The target is a bacterial Nudix hydrolase domain-containing protein.

Target sequence: MNWSLRRPAARVVLLDSSSRVFLMKGSDPMRPEKGTWWEIPGGGIEPGEKSADAARRELYEECGFDKVDVGPCIWTQYVEFDFAMYHFKSDEKIHVAYSETSGEWNPKGLEALEAAAFEDGKWWRIDELLESDEATLPQRLREFLPDIVKGDIPKEPIDISPIE

Starting minibinder sequence: GISEEEAERLAELIEKAVYEVVEENLEVLESDDIYVLEVNFSEDLNIEVEIPPPKGMLLLLEFFARVQEALESNPEIMELVAKVQ

Structure prediction before any mutation:
């Protein structure tokens, strides 16, 4: 039998005062053949949480950022992914957020598997990210990110689900 | 394959086993959000169990492991699963 977990998740496009976006370098330590990728912070929504509160919590736990202005949900997506030995189906609400201070990546609540999975955190300049060939999550990040950096926040969240 | 009655029985057994794992976690709180545990046996047989979101007390991987153990340790579930394949 094959089984998976479908769950709601919140993620965040975190921008600093210099219009850089914060990404974490991830891997799957149980599937090293997948290589590495850069991803926006986030995770599953916990009991009693709204997506914006989950985004704020994940920024603190995964990255150590606690002085963050979490804004509206700008994107949604449905994604499937394998992590470790399990299949996940994630219904994601993605928020934009703004940090007044750029800090070093300093996770506060990583569990042992997460600590092995996240190798680095980086504030990317947008032009640098657009020129890079490195894999990103969301897969369509480069397509939609420029409007957000310019301050063109959509009136309703845009569905950025992969097109396959 | 299995009959429609056997598929219903399998779904009932899986739901019961999953809820026993949920009940062992007394800190699960009511929420507007739900998690859906999906168990796929074939293109035509996919069983879904709606569960309350587990509180962070249980690691997500630990929850999966407990559910997997509960399903695999149930002889009636495993007998029905063998018929599907």

All structures and binding outcomes here are computed predictions, not measurements.

Round 1 puts leucine in place of the binder's Glu38, and the predicted outcome for engagement of the target is a loss. Glu38 sits on the binder's first strand, pairing its backbone with target Ser4 while its side chain lies against target Lys89 in a salt bridge. With leucine, the binder has no reliable modelled pose, plausibly because a neutral side chain cannot keep that charge pair. The starting design remains the reference, meaning the best design so far.

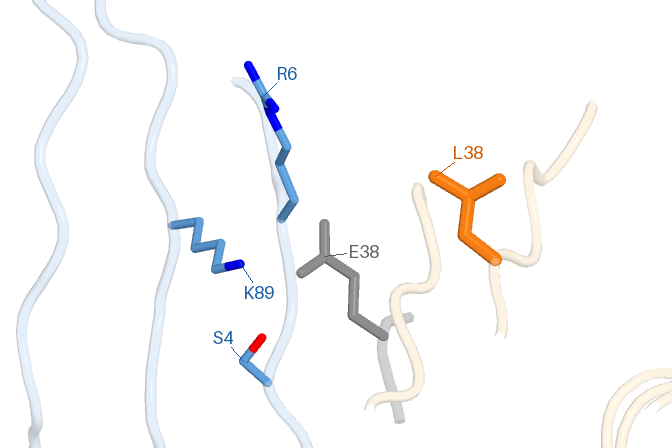
Leucine (orange) in place of Glu38 (gray), laid onto the earlier design's pose, with target Ser4, Arg6 and Lys89 in blue. These views use one predicted model apiece and draw its polar contacts as dashes; the text follows the consensus of the predictions, so the two can differ.

In round 2, tyrosine in place of Phe41 gives a loss of predicted affinity. Further along the same binder strand, Phe41 rests against target Met1, whereas the variant cannot be placed with confidence. Tyrosine adds only a hydroxyl, so this hydrophobic spot may lack the room or the hydrogen-bond partner it needs. Phe41 stays.

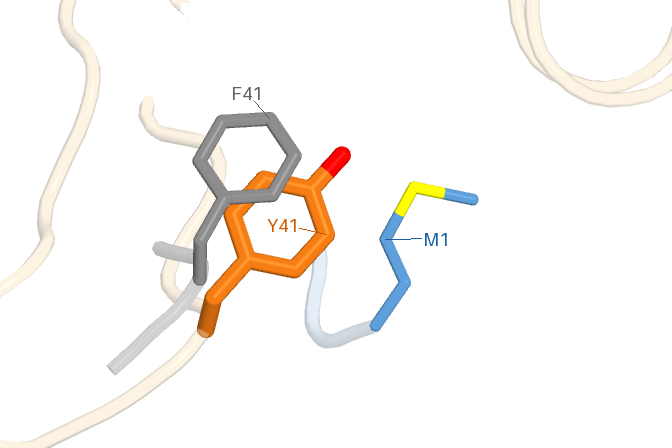
Tyrosine in place of Phe41, beside target Met1.

Round 3 combines asparagine in place of Asp33, phenylalanine in place of Val39 and methionine in place of Phe64, and interaction with the target is predicted to be strongly favoured. In the binder's loop, Asp33 touches target Pro8, while Asn33 has no consistent contact. On the strand, Phe39 meets target Met1 and Trp3 as valine does, but has more surface to offer. On the second helix, Met64 keeps phenylalanine's contacts with target Trp3, Leu5 and Tyr86 and also reaches Phe88.

Elsewhere, binder Ala65 gains a backbone hydrogen bond to target Tyr86, and binder Glu38 shifts its packing from target Lys89 to Arg6. A larger ring at 39 and a flexible chain at 64 may fit the hydrophobic patch better, though no single swap can be credited. All three go into the new reference.

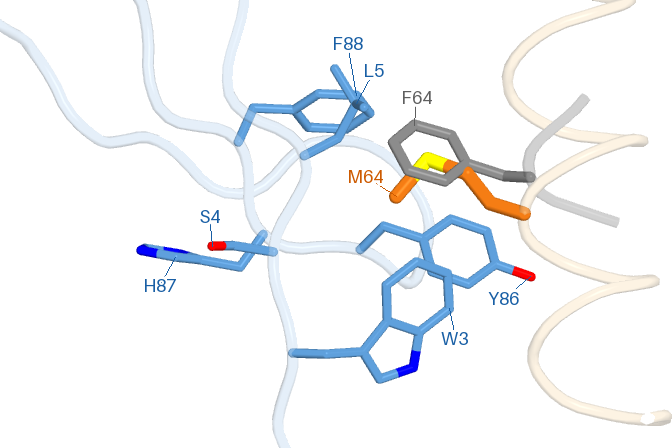
Methionine in place of Phe64, with target Trp3, Leu5, Tyr86 and Phe88 among the residues drawn.

If aspartate is introduced in place of Leu58, as in round 4, the predicted verdict for binding is improvement. Leu58, on the binder's second helix, makes a backbone hydrogen bond to target Glu111. Asp58 lies against that glutamate, bringing like charges together, so its own contacts do not explain the gain. The benefit may be indirect: binder Asn33 now touches target Pro8, binder Lys55 meets target Pro47, and the backbone of binder Gly56 hydrogen-bonds to target Glu46. Asp58 is carried forward.

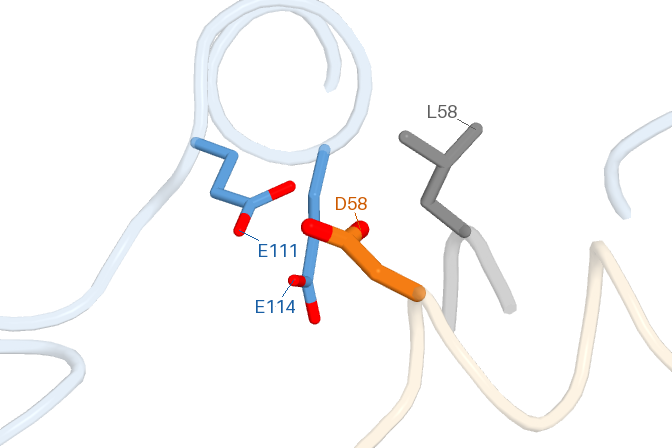
Aspartate in place of Leu58, with target Glu111 and Glu114.

Round 5 grafts glutamine onto the reference in place of Leu61, which greatly loosens its predicted grip. From the second helix, Leu61 nestles against target Ala84 and Tyr86, while Gln61 only grazes Tyr86. Binder Met57 picks up target Glu111, but binder Ser31, Glu38 and Met64 lose their packing against target Pro47, Arg6 and Leu5, respectively. A polar amide seems a poor substitute for leucine on this nonpolar surface, and the swap is dropped.

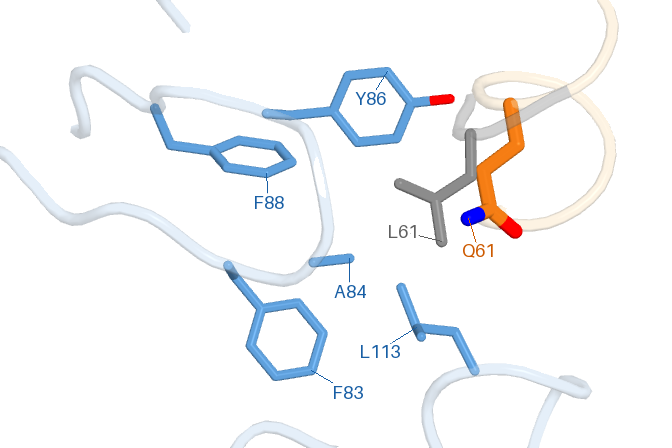
Glutamine in place of Leu61, with target Phe83, Ala84, Tyr86 and Phe88.

For round 6, valine in place of Leu71, the predicted outcome is essentially no change. Either side chain reaches target Met1 from the binder's second helix. Nearby contacts are traded: for example, binder Asn40 gains backbone pairing with target Asn2, while binder Phe41 leaves target Met1 and binder Gln68 loses its hydrogen bond to target Trp3. A smaller hydrophobic residue appears adequate, but the reference keeps Leu71.

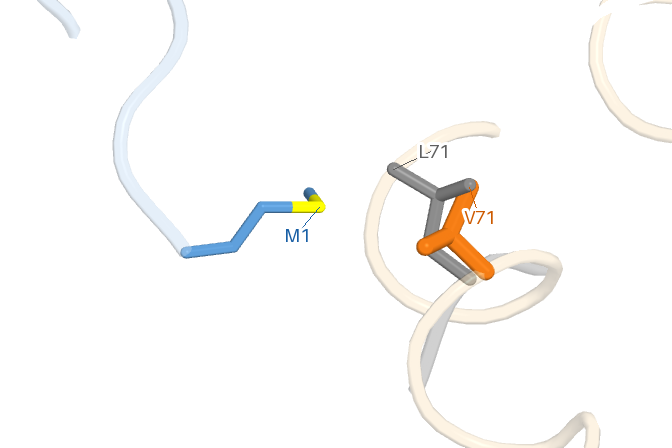
Valine in place of Leu71, next to target Met1.

Round 7, serine in place of Met78, comes out at about parity in predicted affinity. Met78, on the binder's third helix, only brushes target Met1, and serine makes no lasting contact. There is probably little interaction to lose here. The reference is unchanged.

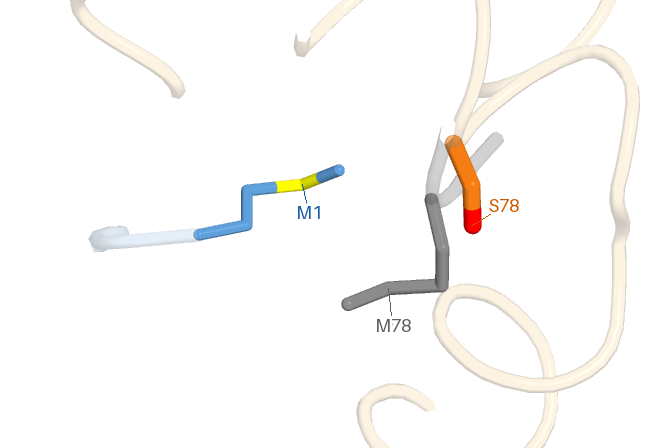
Serine in place of Met78, with target Met1.

Under the round 8 variant, with isoleucine in place of Ser31, phenylalanine in place of Asn33 and phenylalanine in place of Tyr35, interaction is predicted to be heavily disfavoured. In the reference, binder Ser31 touches target Pro47, and binder Asn33 lies against target Pro8 and Ile45 while hydrogen-bonding to the backbone of Glu49. Binder Tyr35, on the first strand, covers target Leu5, Arg7 and Pro8 and hydrogen-bonds to the backbone of Ile45.

The variant yields no trustworthy pose and is set aside. Phenylalanine side chains cannot make those hydrogen bonds, and the extra bulk may crowd the loop, but the effects cannot be separated.

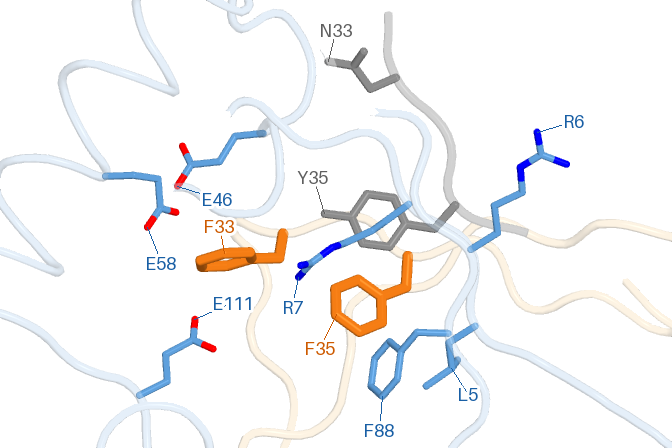
Phenylalanine in place of both Tyr35 and Asn33, with target residues including Leu5, Arg6, Arg7 and Glu46.

If threonine goes in place of Asn40, aspartate in place of Leu61 and tryptophan in place of Ala65, as in round 9, the predicted verdict is severe impairment. Binder Asn40 only skims target Asn2 and Lys89 from the strand. On the helix, Leu61 contacts target Ala84 and Tyr86, and the Ala65 backbone hydrogen-bonds to that tyrosine. No convincing complex emerges for the variant. A charge at 61 is a reasonable suspect given round 5, although either companion swap could contribute. None is kept.

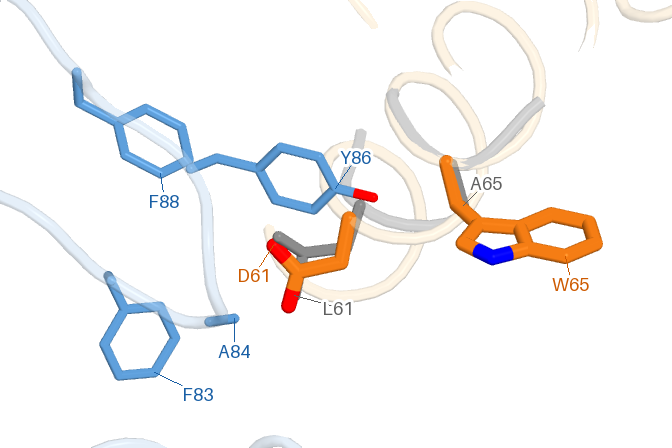
Aspartate in place of Leu61 and tryptophan in place of Ala65, laid onto the earlier design's pose, with target Phe83, Ala84, Tyr86 and Phe88.

Round 10 grafts on methionine in place of Val36, arginine in place of Leu61 and methionine in place of Gln85, sharply loosening the modelled grip. Binder position 36 keeps its backbone pairing with target Arg6, and the binder's terminal residue 85 has no stable contact in either form. Arg61 makes a backbone hydrogen bond to target Tyr86 but gives up leucine's packing. Binder Met64 also loses target Leu5 and Phe88, and binder Asn33 loses its bond to target Glu49. This again suggests that 61 needs a hydrophobic side chain, without isolating it. The reference stands.

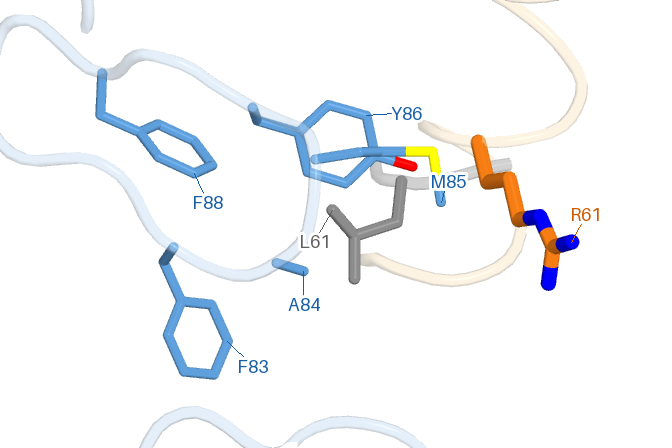
Arginine in place of Leu61, with target Phe83, Ala84, Met85, Tyr86 and Phe88.

The predicted outcome of round 11, lysine in place of Asn46, is no appreciable change in engagement. This position on the binder's second strand makes no sustained target contact with either residue, which probably explains its tolerance. Binder Lys55 slips off target Pro47 at no evident cost. Asn46 is retained.

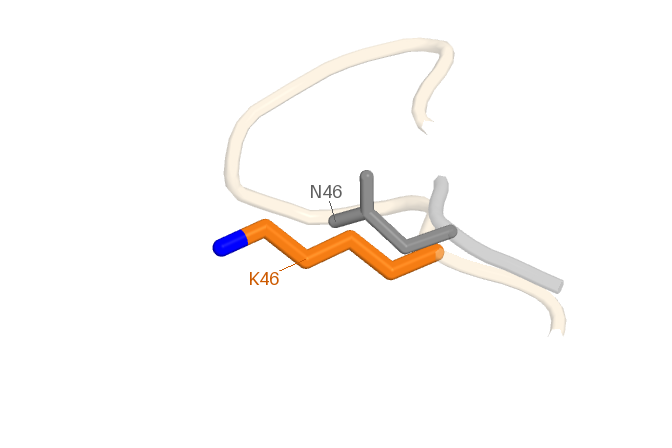
Lysine in place of Asn46, with no target residue close enough to draw.

In round 12, arginine in place of Glu62 brings a large loss of predicted affinity. Glu62, on the binder's second helix, has no persistent contact with the target, yet the variant has no dependable pose. The contacts do not explain this. Reversing the charge might disturb the binder's own helix or its overall electrostatics, and the reference keeps Glu62.

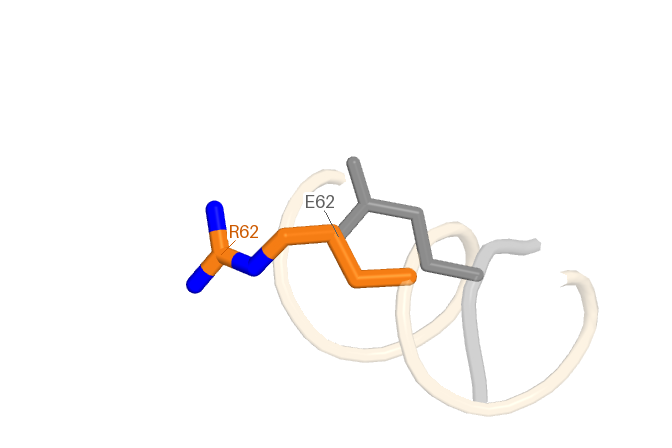
Arginine in place of Glu62, with no target residue near enough to show.

With aspartate in place of Glu38, leucine in place of Asp58 and alanine in place of Met64 in round 13, interaction is expected to be strongly disfavoured. The variant cannot be positioned reliably, so any explanation rests on the old contacts. A shorter acid at 38 may struggle to reach target Lys89, and leucine at 58, beside target Glu111, undoes the helpful swap from round 4. Alanine is probably too small to span target Trp3, Leu5, Tyr86 and Phe88 as Met64 does. Their shares of the loss are unknown, and all are discarded.

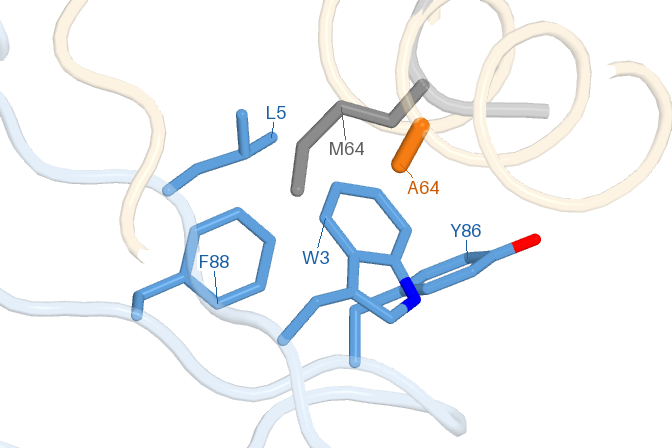
Alanine in place of Met64, with target Trp3, Leu5, Tyr86 and Phe88.

If round 14's swaps are introduced, asparagine in place of Phe39, valine in place of Pro53 and serine in place of Gly56, the computed verdict is major impairment. In the reference, binder Phe39 lies on target Met1 and Trp3, binder Pro53 meets target Pro47, and the backbone of binder Gly56 bonds to target Glu46. The variant has no credible bound arrangement. Losing the aromatic ring could weaken packing, and replacing proline and glycine could reshape their loop. The reference stays as it is.

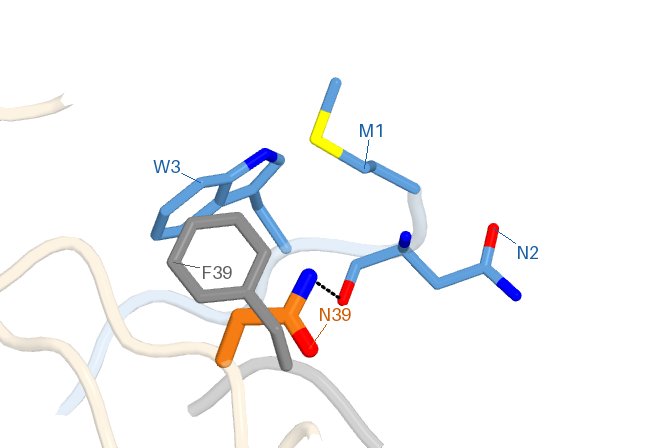
Asparagine in place of Phe39, with target Met1, Asn2 and Trp3.

Round 15 grafts aspartate in place of Pro53, and the predicted grip becomes far looser. The proline rests against target Pro47, whereas Asp53 finds no steady partner. Binder Leu29 also loses target Pro47, and binder Asn33 no longer packs against target Pro8 and Ile45. Proline's rigid, nonpolar ring may both supply a contact and help position the neighbouring loop. The swap is not kept.

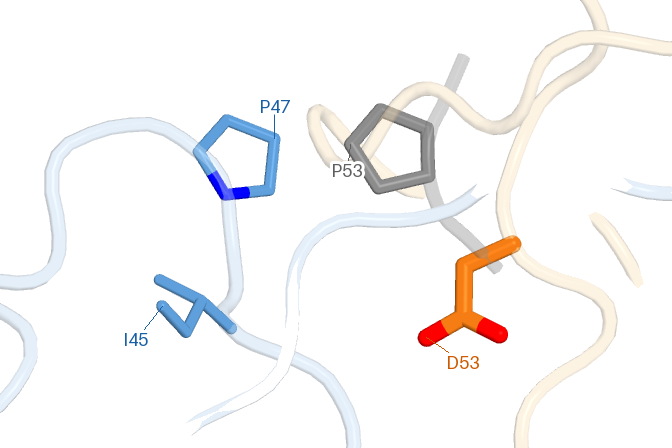
Aspartate in place of Pro53, with target Ile45 and Pro47.

The best design overall is the reference from round 4, which carries Asn33, Phe39, Asp58 and Met64. It has a confidently modelled interface and is predicted to bind far better than the start.

Final sequence: GISEEEAERLAELIEKAVYEVVEENLEVLESDNIYVLEFNFSEDLNIEVEIPPPKGMDLLLEFMARVQEALESNPEIMELVAKVQ

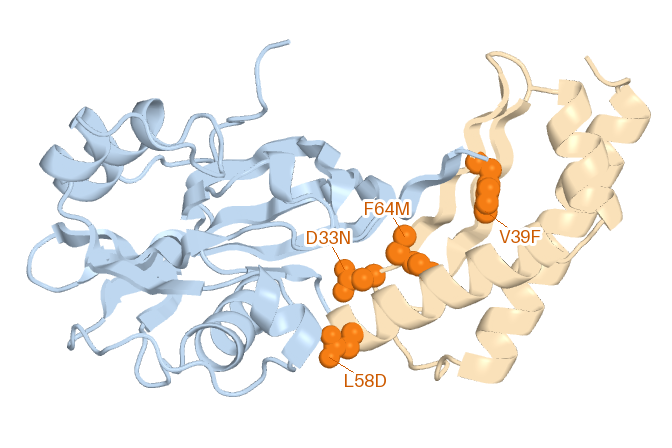
The whole final complex, with the target in pale blue, the binder in pale orange and the side chains that differ from the start as orange spheres.

For this target, the predictions favour a binder strand that pairs with target Ser4 and Arg6, backed by hydrophobic side chains over target Met1, Trp3, Leu5, Ala84, Tyr86 and Phe88. On the binder, single swaps support glutamate at 38 facing target Lys89, phenylalanine at 41, leucine at 61 and proline at 53 against target Pro47. Aromatic Phe39, flexible Met64 and the hydrogen-bonding side chains of Asn33 and Tyr35 also belong to the favoured arrangement, though their evidence comes only from combined swaps. Acidic residues are preferred at binder positions 58 and 62, for reasons their own contacts leave open.

The predictions argue against polar or charged residues at binder position 61, a hydroxyl on the ring at 41, aspartate at 53, leucine at 38 and arginine at 62. There appears to be more freedom at 46, 71 and 78, where the swaps tried leave predicted binding about the same.